Client: My target is the RRM domain of mouse RNA-binding protein 15. The site is mostly loop, with a short stretch of helix alongside.

The target sequence is: KTLKISELGSQLSDEAVEDGLFHEFKRFGDVSVKISHLSGSGSGDERVAFVNFRRPEDARAAKHARGRLVLYDRPLKIEAVYV

My starting antibody Fv is: VH: QVQLQQSGPRLVRPSQTLSLTCAISGDSITSTDVSWSWIRQSPSRGLEWLGNTYYDEEWYNDYAVSVKSRITVNPDTSRNQFTLQLNSVTPEDTALYYCARKIYMFKGNDKNYFDYWGQGTLVTVSS VL: QSALTQPASVSGSPGQSITISCTGTSSLIGDANLLNWYQQHPDKAPKVLLYEVSKRPSGVSSRFSGSKSGNTASLTISGLQAEDQADYHCSSSTPGTSTVFGGGTKLTVL

This is the structural model for those sequences.
């Protein structure tokens, strides 16, 4: 099960995003993080991350976690992805 | 123009609760894309962020690990203010306490800094 | 003991350029552009001087500039003036929700 993270801004390197999201989400279960650079040639800087959980219930718990999930003090915009 | 006005006692005894208030004018405590923080400053530790409160469909708090077990930051929408409560203080909590607004704008110019600060309240923790 | 290290003091004469360093980690500086600088005069609250390493808010003189190389950020003040005598603090965000401040640098204008 996969969560899509958007609205990441331009201030962070891909490494900072990957490491930060891994640490933020690992408390819910086994995860992997992948950055995708959307070729949205308009703004040119659109970037999303995919947080992939081994277990679907862990992804569900993360999406609905009490308290706001953040990365460098930026609240995360989180969407479930059907795969 | 945004102004932050602090109030609260300047002397607190060890083991008691330190309580400070920050009144906001020129902005709303429920404004989007901002957060409302407490920061303290001492000669030995310099500036130290303590925690915040902010509104995004509901109220949230973030607290520094060093004080997380003792701190509460509460909004008061009716009075357009927010408070700091720090429990079980010791002399090491003696400091100049500031409240501050942190701006954050995603679109265009991504500011992410404390743009308005209160005047500061020197709180002494002593017997 | 701060994760952001600044020199305790620097000095310069009017008209000179000086640089204040702020050294941290890859998560605080090298891999993120969230490093800010604040100026604080005696008995006053800090005032933001630079954000996002090198950006100036409206009203901040172009005499103040910022850069970074690796895990070290630098504030440069050109054309030093008496009113620049103040404390200067760097700050950055952690990967979570905390803000970290450097220990501060006292600038003395001779």
């Amino acid at each position: 099960k996969t969560l899509k993270i958007s609205e990441l801004g331009s201030q962070l390197s891909d490494e900072a995003v990957e490491d930060g999201l891994f640490h933020e989400f690992k408390r819910f279960g086994d995860v992997s993080v992948k950055i995708s650079h959307l070729s949205g040639s308009g703004s040119g800087d659109e970037r999303v991350a995919f947080v992939n959980f081994r277990r679907p219930e862990d992804a569900r718990a993360a999406k609905h976690a009490r308290g706001r999930l953040v990365l460098y003090d930026r609240p995360l915009k989180i969407e479930a992805v059907y795969v | 123009q945004v102004q932050l006005q602090q109030s609260g006692p300047r002397l607190v005894r060890p083991s008691q609760t330190l309580s400070l208030t920050c009144a906001i004018s020129g902005d709303s405590i429920t404004s989007t894309d901002v957060s409302w923080s407490w920061i303290r400053q001492s000669p030995s530790r310099g500036l130290e962020w303590l925690g915040n409160t902010y509104y995004d469909e509901e109220w949230y708090n973030d607290y520094a690990v060093s004080v997380k077990s003792r701190i509460t930051v509460n909004p008061d929408t009716s009075r357009n203010q927010f408070t700091l409560q720090l429990n079980s203080v010791t002399p090491e909590d003696t400091a100049l306490y500031y409240c501050a607004r942190k701006i954050y704008m995603f679109k265009g110019n991504d500011k992410n800094y404390f743009d308005y600060w209160g005047q500061g309240t020197l709180v002494t923790v002593s017997s | 003991q701060s994760a952001l290290t600044q020199p305790a003091s620097v000095s310069g004469s009017p008209g000179q350029s000086i640089t204040i360093s702020c050294t941290g980690t890859s998560s605080l500086i090298g891999d993120a552009n969230l490093l800010n600088w604040y100026q604080q005069h005696p008995d006053k609250a800090p005032k933001v001087l630079l954000y996002e390493v090198s950006k100036r808010p409206s009203g901040v003189s172009s005499r103040f500039s910022g850069s970074k190389s690796g895990n070290t950020a630098s504030l440069t003040i050109s054309g030093l003036q008496a009113e620049d005598q103040a404390d200067y603090h760097c700050s950055s965000s952690t990967p979570g929700t905390s803000t970290v401040f450097g220990g501060g640098t006292k600038l003395t204008v001779l």

Consultant: All structures and outcomes here come from computational prediction rather than measurement. Residues are numbered sequentially along each chain, not by an antibody scheme. The site includes the target loop around Q11 and L12, the acidic helix residues E15 and D19, and a second loop carrying R68, Y72, D73 and R74.

Client: What happens with heavy-chain N112Q and light-chain D31R?

Consultant: The pair is predicted to boost binding and becomes the running best. In CDR-L1, D31 holds a negative charge near target E15. Arginine keeps the backbone hydrogen bonds to target S13, rests against E15 and forms a salt bridge with D19. In CDR-H3, N112 only grazes target Y72, whereas the longer glutamine hydrogen-bonds to its backbone. Heavy-chain Y54 also gains a hydrogen bond to target R68. Relief of charge repulsion plausibly helps, but either substitution could be responsible.

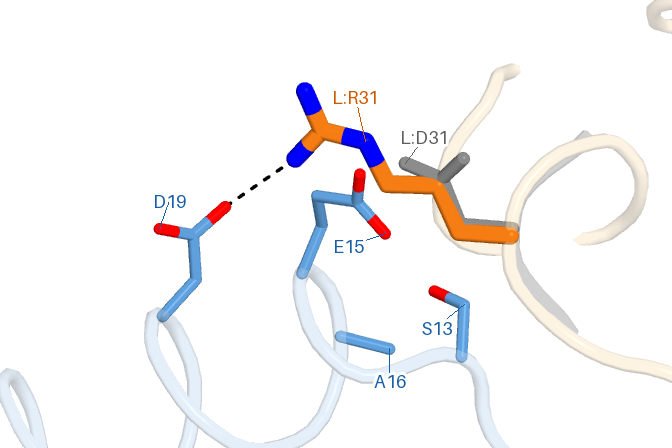
Light-chain D31R near target S13, E15, A16 and D19, with the old side chain gray, the new one orange and target residues blue. These views use one predicted model apiece and draw its polar contacts as dashes; the discussion ignores those that don't recur across predictions.

Client: Building on that, what about heavy-chain Y54F and Y60F?

Consultant: Predicted binding is essentially unchanged, so the running best keeps its tyrosines. Both CDR-H2 phenylalanines lie against target R68, though position 54 loses its hydrogen bond, and light-chain S93 loses contact with target Y72. The two hydroxyls seem to add little.

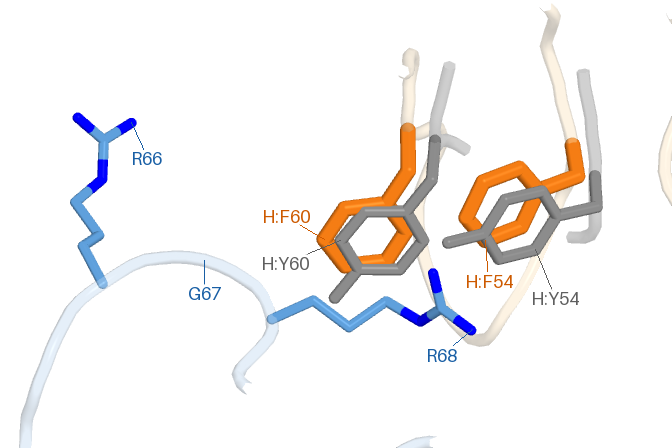
Heavy-chain Y54F and Y60F beside target R66, G67 and R68.

Client: How do heavy-chain N109L and D110T fare with light-chain L34N?

Consultant: They make a far poorer predicted binder, which cannot be placed reliably on the target. In the running best, heavy-chain N109 brushes target R74, heavy-chain D110 hydrogen-bonds to target S10 and Q11, and light-chain L34 sits against target Q11 and Y72. A polar replacement for that leucine may spoil the packing, though this step cannot separate the three.

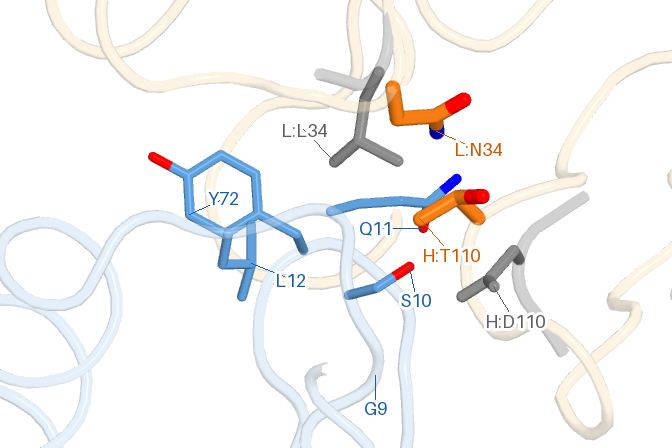
Heavy-chain D110T and light-chain L34N, overlaid on the earlier pose near target S10, Q11 and Y72.

Client: And heavy-chain F106S, D110G and K111Y, all in CDR-H3?

Consultant: This step is predicted to stabilize the complex, and all three carry forward. Position 106 trades contact with target P75 for a backbone hydrogen bond to R74, and heavy-chain M105 gains one too. Glycine gives up the aspartate's bonds to target S10 and Q11, while position 111 makes no steady contact either way. Smaller residues at 106 and 110 may let the loop settle against R74.

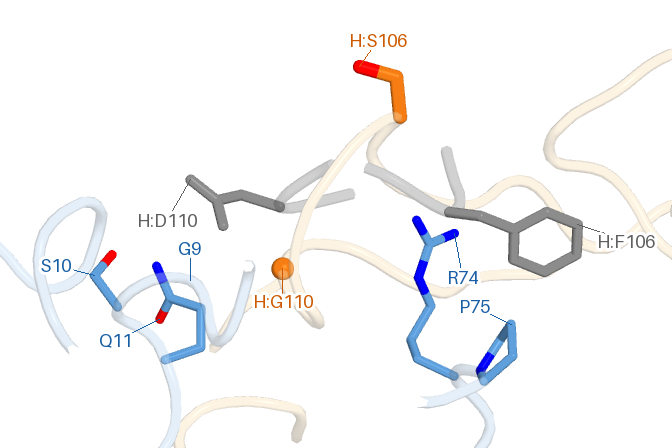
Heavy-chain D110G and F106S with target S10, Q11, R74 and P75.

Client: What do light-chain N33T and T97E do?

Consultant: They are predicted to diminish binding sharply, leaving no dependable bound arrangement. N33 in CDR-L1 normally lies against target Q11, hydrogen-bonded backbone to backbone, and T97 in CDR-L3 touches target V70. A branched threonine might distort that pairing, or glutamate might sit poorly beside the nonpolar valine.

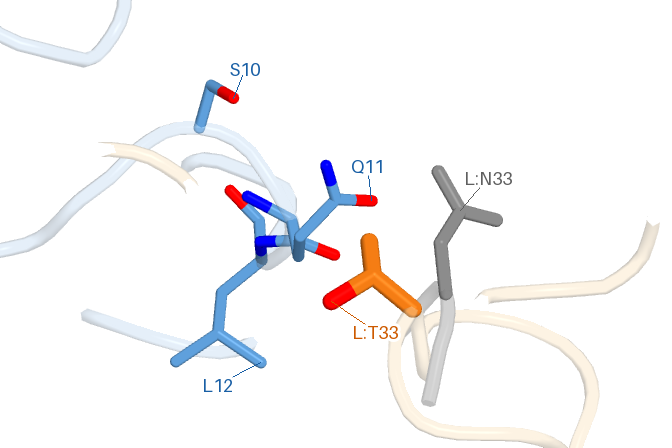
Light-chain N33T, overlaid on the earlier pose near target S10, Q11 and L12.

Client: Suppose heavy-chain Q112F comes with light-chain A32M and E52L.

Consultant: The result is a much poorer predicted binder. Heavy-chain F112 touches target D73 but loses the hydrogen bond to Y72. In CDR-L2, L52 still touches target Q11 but cannot hydrogen-bond through its side chain. Heavy-chain M105 and S106 also release target R74. Light-chain M32 reaches target L12, and other contacts appear, but the lost polar bonds probably outweigh them.

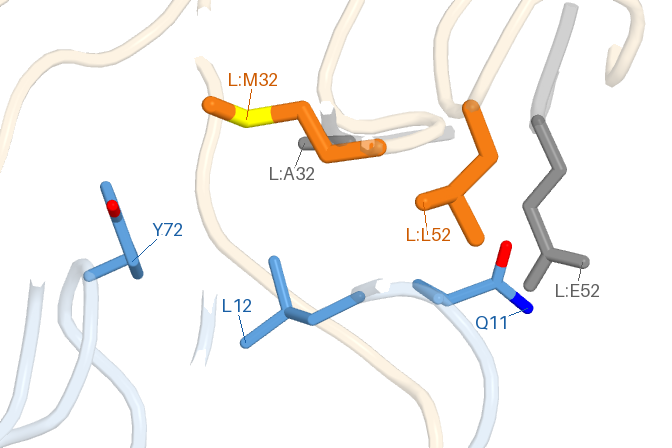
Light-chain A32M and E52L with target Q11, L12 and Y72.

Client: What about heavy-chain Y54W with light-chain N33L?

Consultant: That is predicted to destabilize the complex severely, and its geometry becomes uncertain. Heavy-chain Y54 had both leaned on and hydrogen-bonded to target R68. Tryptophan may be too bulky there, or leucine may upset the light-chain backbone pairing with target Q11.

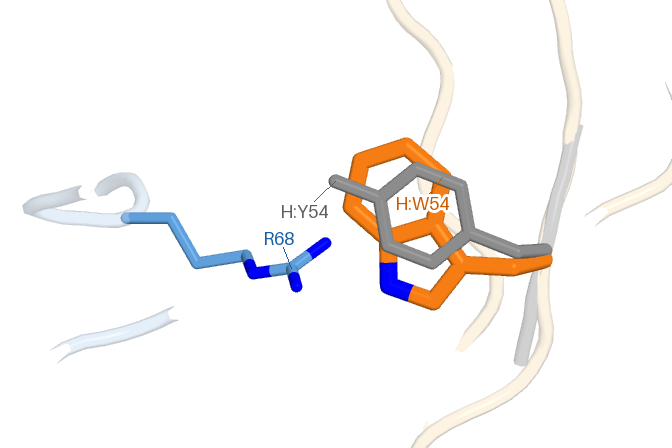
Heavy-chain Y54W, overlaid on the earlier pose beside target R68.

Client: How about heavy-chain Y104W and G110L?

Consultant: These are predicted to diminish binding. Y104 in CDR-H3 hydrogen-bonds to target D73 and lies against D73 and R74; tryptophan bonds to the D73 backbone and shifts its packing from R74 to P75. Leucine adds contacts with target Q11 and R74, yet heavy-chain S106 loses its bond to R74. The extra bulk may displace the loop.

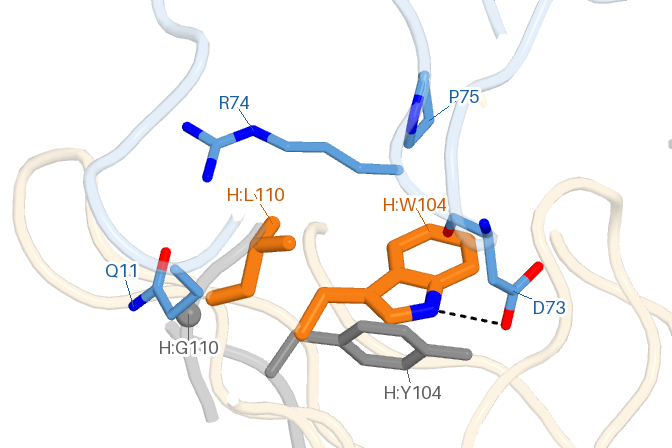
Heavy-chain Y104W and G110L among target Q11, D73, R74 and P75.

Client: And if light-chain N33L is paired with heavy-chain Y54I?

Consultant: This is a far poorer predicted binder, with no trustworthy placement. Isoleucine removes the ring and hydroxyl that meet target R68. The recurrence of N33L casts suspicion on the contact with target Q11, though heavy-chain position 54 changes both times.

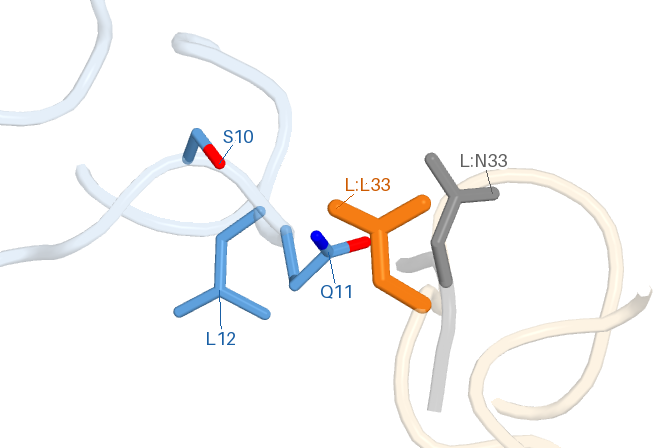
Light-chain N33L, overlaid on the earlier pose near target S10, Q11 and L12.

Client: What follows from heavy-chain Y104L and G108Q?

Consultant: They are predicted to destabilize the complex. Leucine only skims target R68 and D73, without the tyrosine's hydrogen bond, and glutamine loses the glycine's backbone bond to target R74. Heavy-chain M105 and S106 lose theirs too, although M105 gains packing. This suggests that the shape of CDR-H3 around R74 matters.

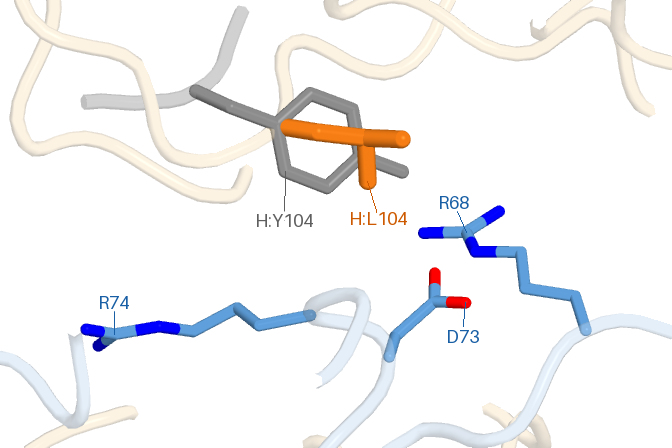
Heavy-chain Y104L with target R68, D73 and R74.

Client: What of heavy-chain K102E and Y104H?

Consultant: Binding is predicted to diminish greatly, and no convincing complex emerges. K102 in CDR-H3 forms a salt bridge with target D73, so glutamate would probably turn attraction into repulsion. Histidine also alters a second partner of that same aspartate.

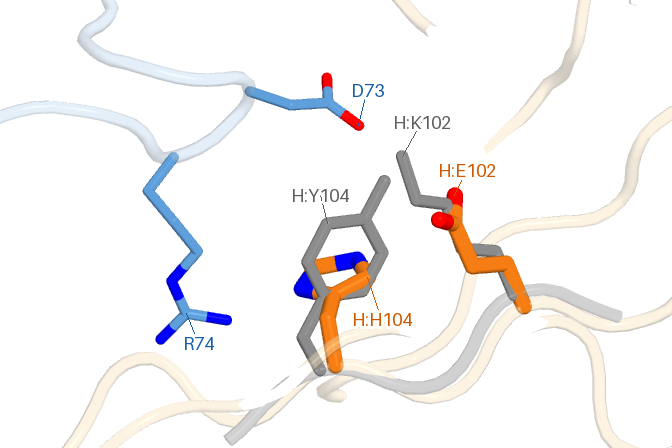
Heavy-chain K102E and Y104H, overlaid on the earlier pose near target D73 and R74.

Client: And heavy-chain Y54E with K102N?

Consultant: This variant is a much poorer predicted binder, too uncertain in position for new contacts to be read. Glutamate might seem a match for target R68, but it removes the aromatic ring, while neutral asparagine cannot keep the salt bridge to target D73. Either loss could be decisive.

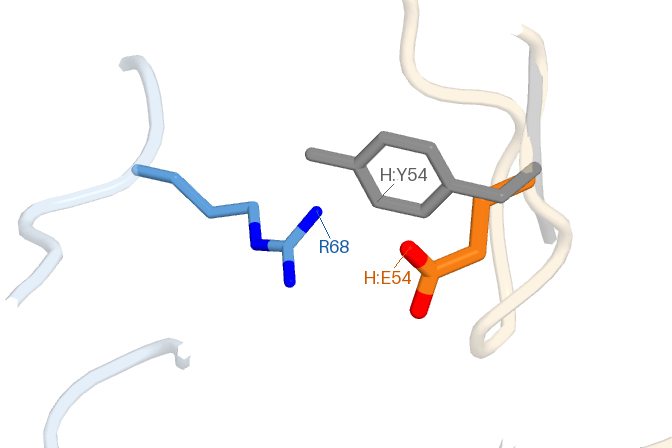
Heavy-chain Y54E, overlaid on the earlier pose beside target R68.

Client: How do heavy-chain Y104R and N109W do alongside light-chain R31N?

Consultant: Predicted binding holds about level, so the running best stands. Heavy-chain R104 forms a salt bridge with target D73, and position 109 moves from target L12 and R74 to G9 and D45. Light-chain N31 keeps the backbone bonds to target S13 and adds another hydrogen bond there, but loses the bridge to D19. Heavy-chain G110 bonds to target R74 in place of M105 and S106. Gains and losses may cancel.

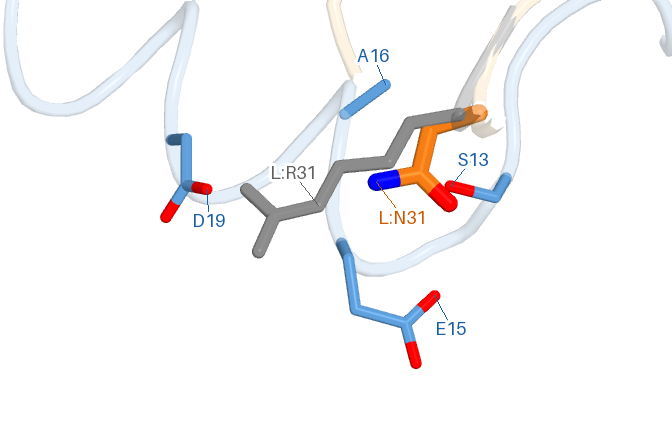
Light-chain R31N near target S13, E15, A16 and D19.

Client: What happens with light-chain R31Y and T94Y?

Consultant: They are predicted to destabilize the complex greatly, with no reliable fit to inspect. Tyrosine at 31 removes the charge facing target E15 and D19, but the preceding step suggests that this loss can be tolerated. Crowding seems likelier, either there or in CDR-L3, where T94 lightly touches target Y72 and D73.

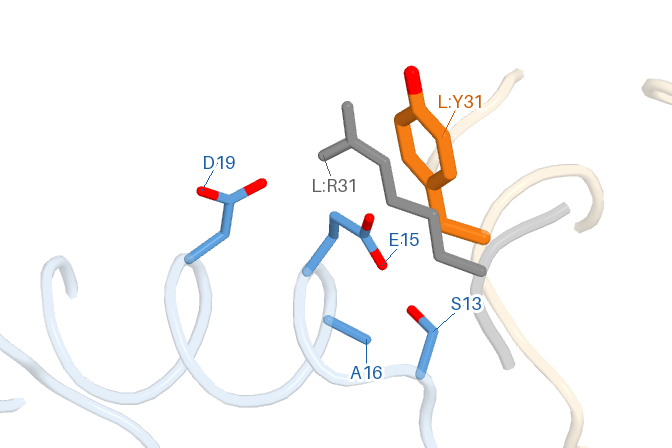
Light-chain R31Y, overlaid on the earlier pose near target S13, E15, A16 and D19.

Client: Consider heavy-chain S106R and K107L with light-chain N33Y.

Consultant: That gives a far poorer predicted binder, whose placement is unresolved. The replaced residues contact target R74, E7 and Q11, respectively. Arginine could repel R74, leucine removes a positive charge near E7, and tyrosine could crowd Q11, but none of these explanations is isolated.

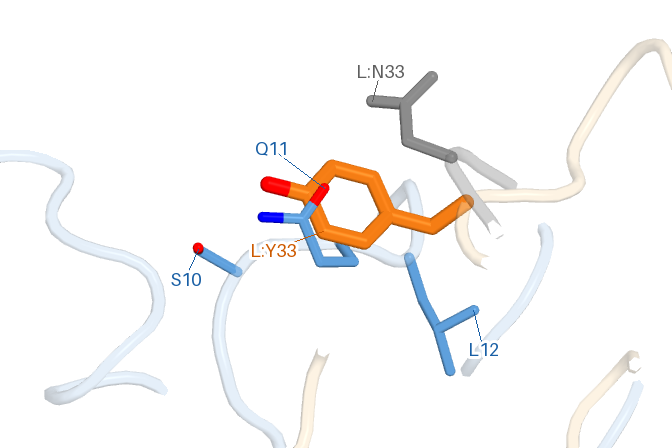
Light-chain N33Y, overlaid on the earlier pose near target S10, Q11 and L12.

Client: What about heavy-chain D56V and light-chain P95L?

Consultant: The pair is predicted to diminish binding steeply. In CDR-H2, valine settles against target G67 and P75, where aspartate hardly reached P75. In CDR-L3, leucine still touches target Y72 but loses the proline's backbone hydrogen bond to it, and light-chain A32 loses contact with Y72 as well. Proline's rigidity may help organize this region.

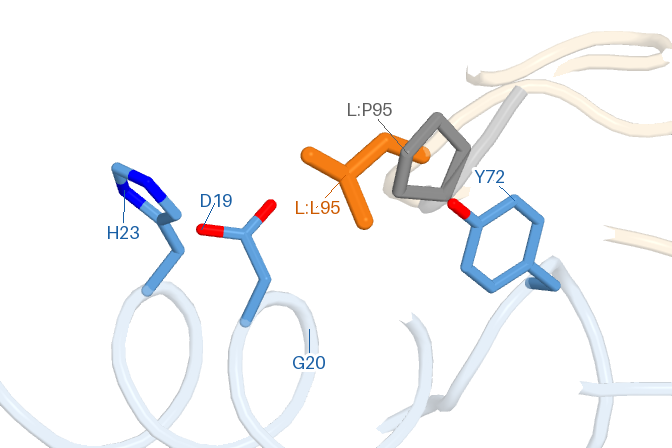
Light-chain P95L with target D19, G20, H23 and Y72.

Client: And heavy-chain N109Y with light-chain A32V?

Consultant: Together they are predicted to boost binding, giving a new running best. In CDR-H3, tyrosine keeps the asparagine's contacts with target L12 and R74 and adds L8, L71 and Y72. In CDR-L1, valine keeps the alanine's contact with target Y72 and adds L12. Both appear to fill nonpolar space between the two target loops, so neither takes sole credit.

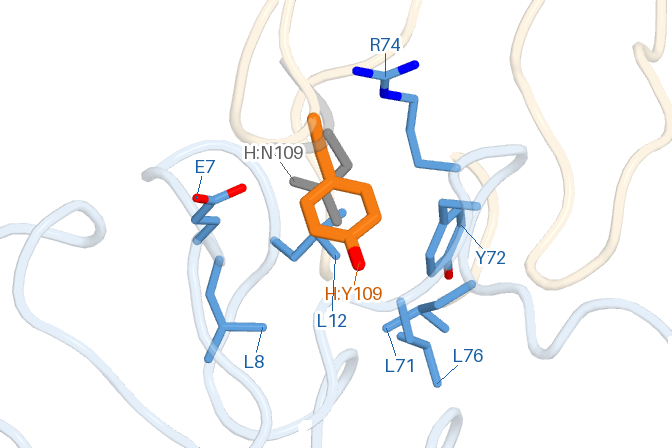
Heavy-chain N109Y among target L8, L12, L71, Y72 and R74.

Client: Which design ranks highest overall?

Consultant: That one, a far better predicted binder than the start. It carries heavy-chain F106S, N109Y, D110G, K111Y and N112Q, with light-chain D31R and A32V.

Its sequence is: VH: QVQLQQSGPRLVRPSQTLSLTCAISGDSITSTDVSWSWIRQSPSRGLEWLGNTYYDEEWYNDYAVSVKSRITVNPDTSRNQFTLQLNSVTPEDTALYYCARKIYMSKGYGYQYFDYWGQGTLVTVSS VL: QSALTQPASVSGSPGQSITISCTGTSSLIGRVNLLNWYQQHPDKAPKVLLYEVSKRPSGVSSRFSGSKSGNTASLTISGLQAEDQADYHCSSSTPGTSTVFGGGTKLTVL

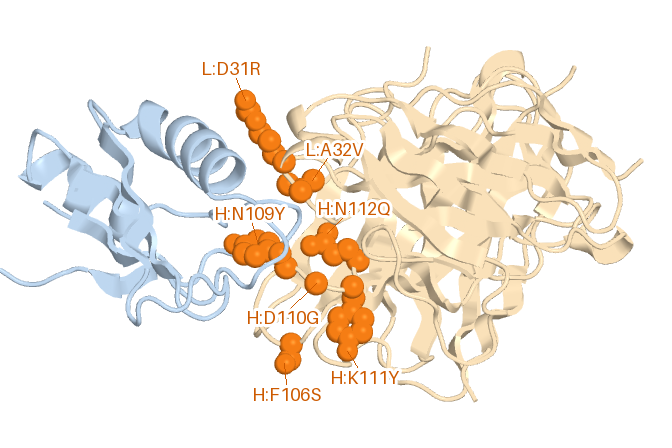
The whole final complex, with the target pale blue, the binder pale orange and side chains that differ from the start as orange spheres.

Client: So what does this target want from a binder?

Consultant: Since the substitutions come in groups, each preference is an inference. The predictions favor nonpolar packing around target L12 and Y72, supplied by heavy-chain Y109 and light-chain V32, L34 and P95. At target D73, they favor a positive heavy-chain K102 and a hydrogen-bonding partner such as tyrosine or arginine at 104. Small residues at heavy-chain 106, 108 and 110 seem to help the CDR-H3 backbone meet target R74, while heavy-chain Q112 bonds to the Y72 backbone.

They also favor light-chain N33 and E52 at target Q11, a positive or small polar residue at light-chain 31 beside the acidic helix, and tyrosine or phenylalanine at heavy-chain 54 and 60 near target R68. They argue against acids at light-chain 31 or heavy-chain 102, against replacing light-chain N33 or P95, and against trading the hydrogen bonds at Q11 and Y72 for hydrophobic bulk.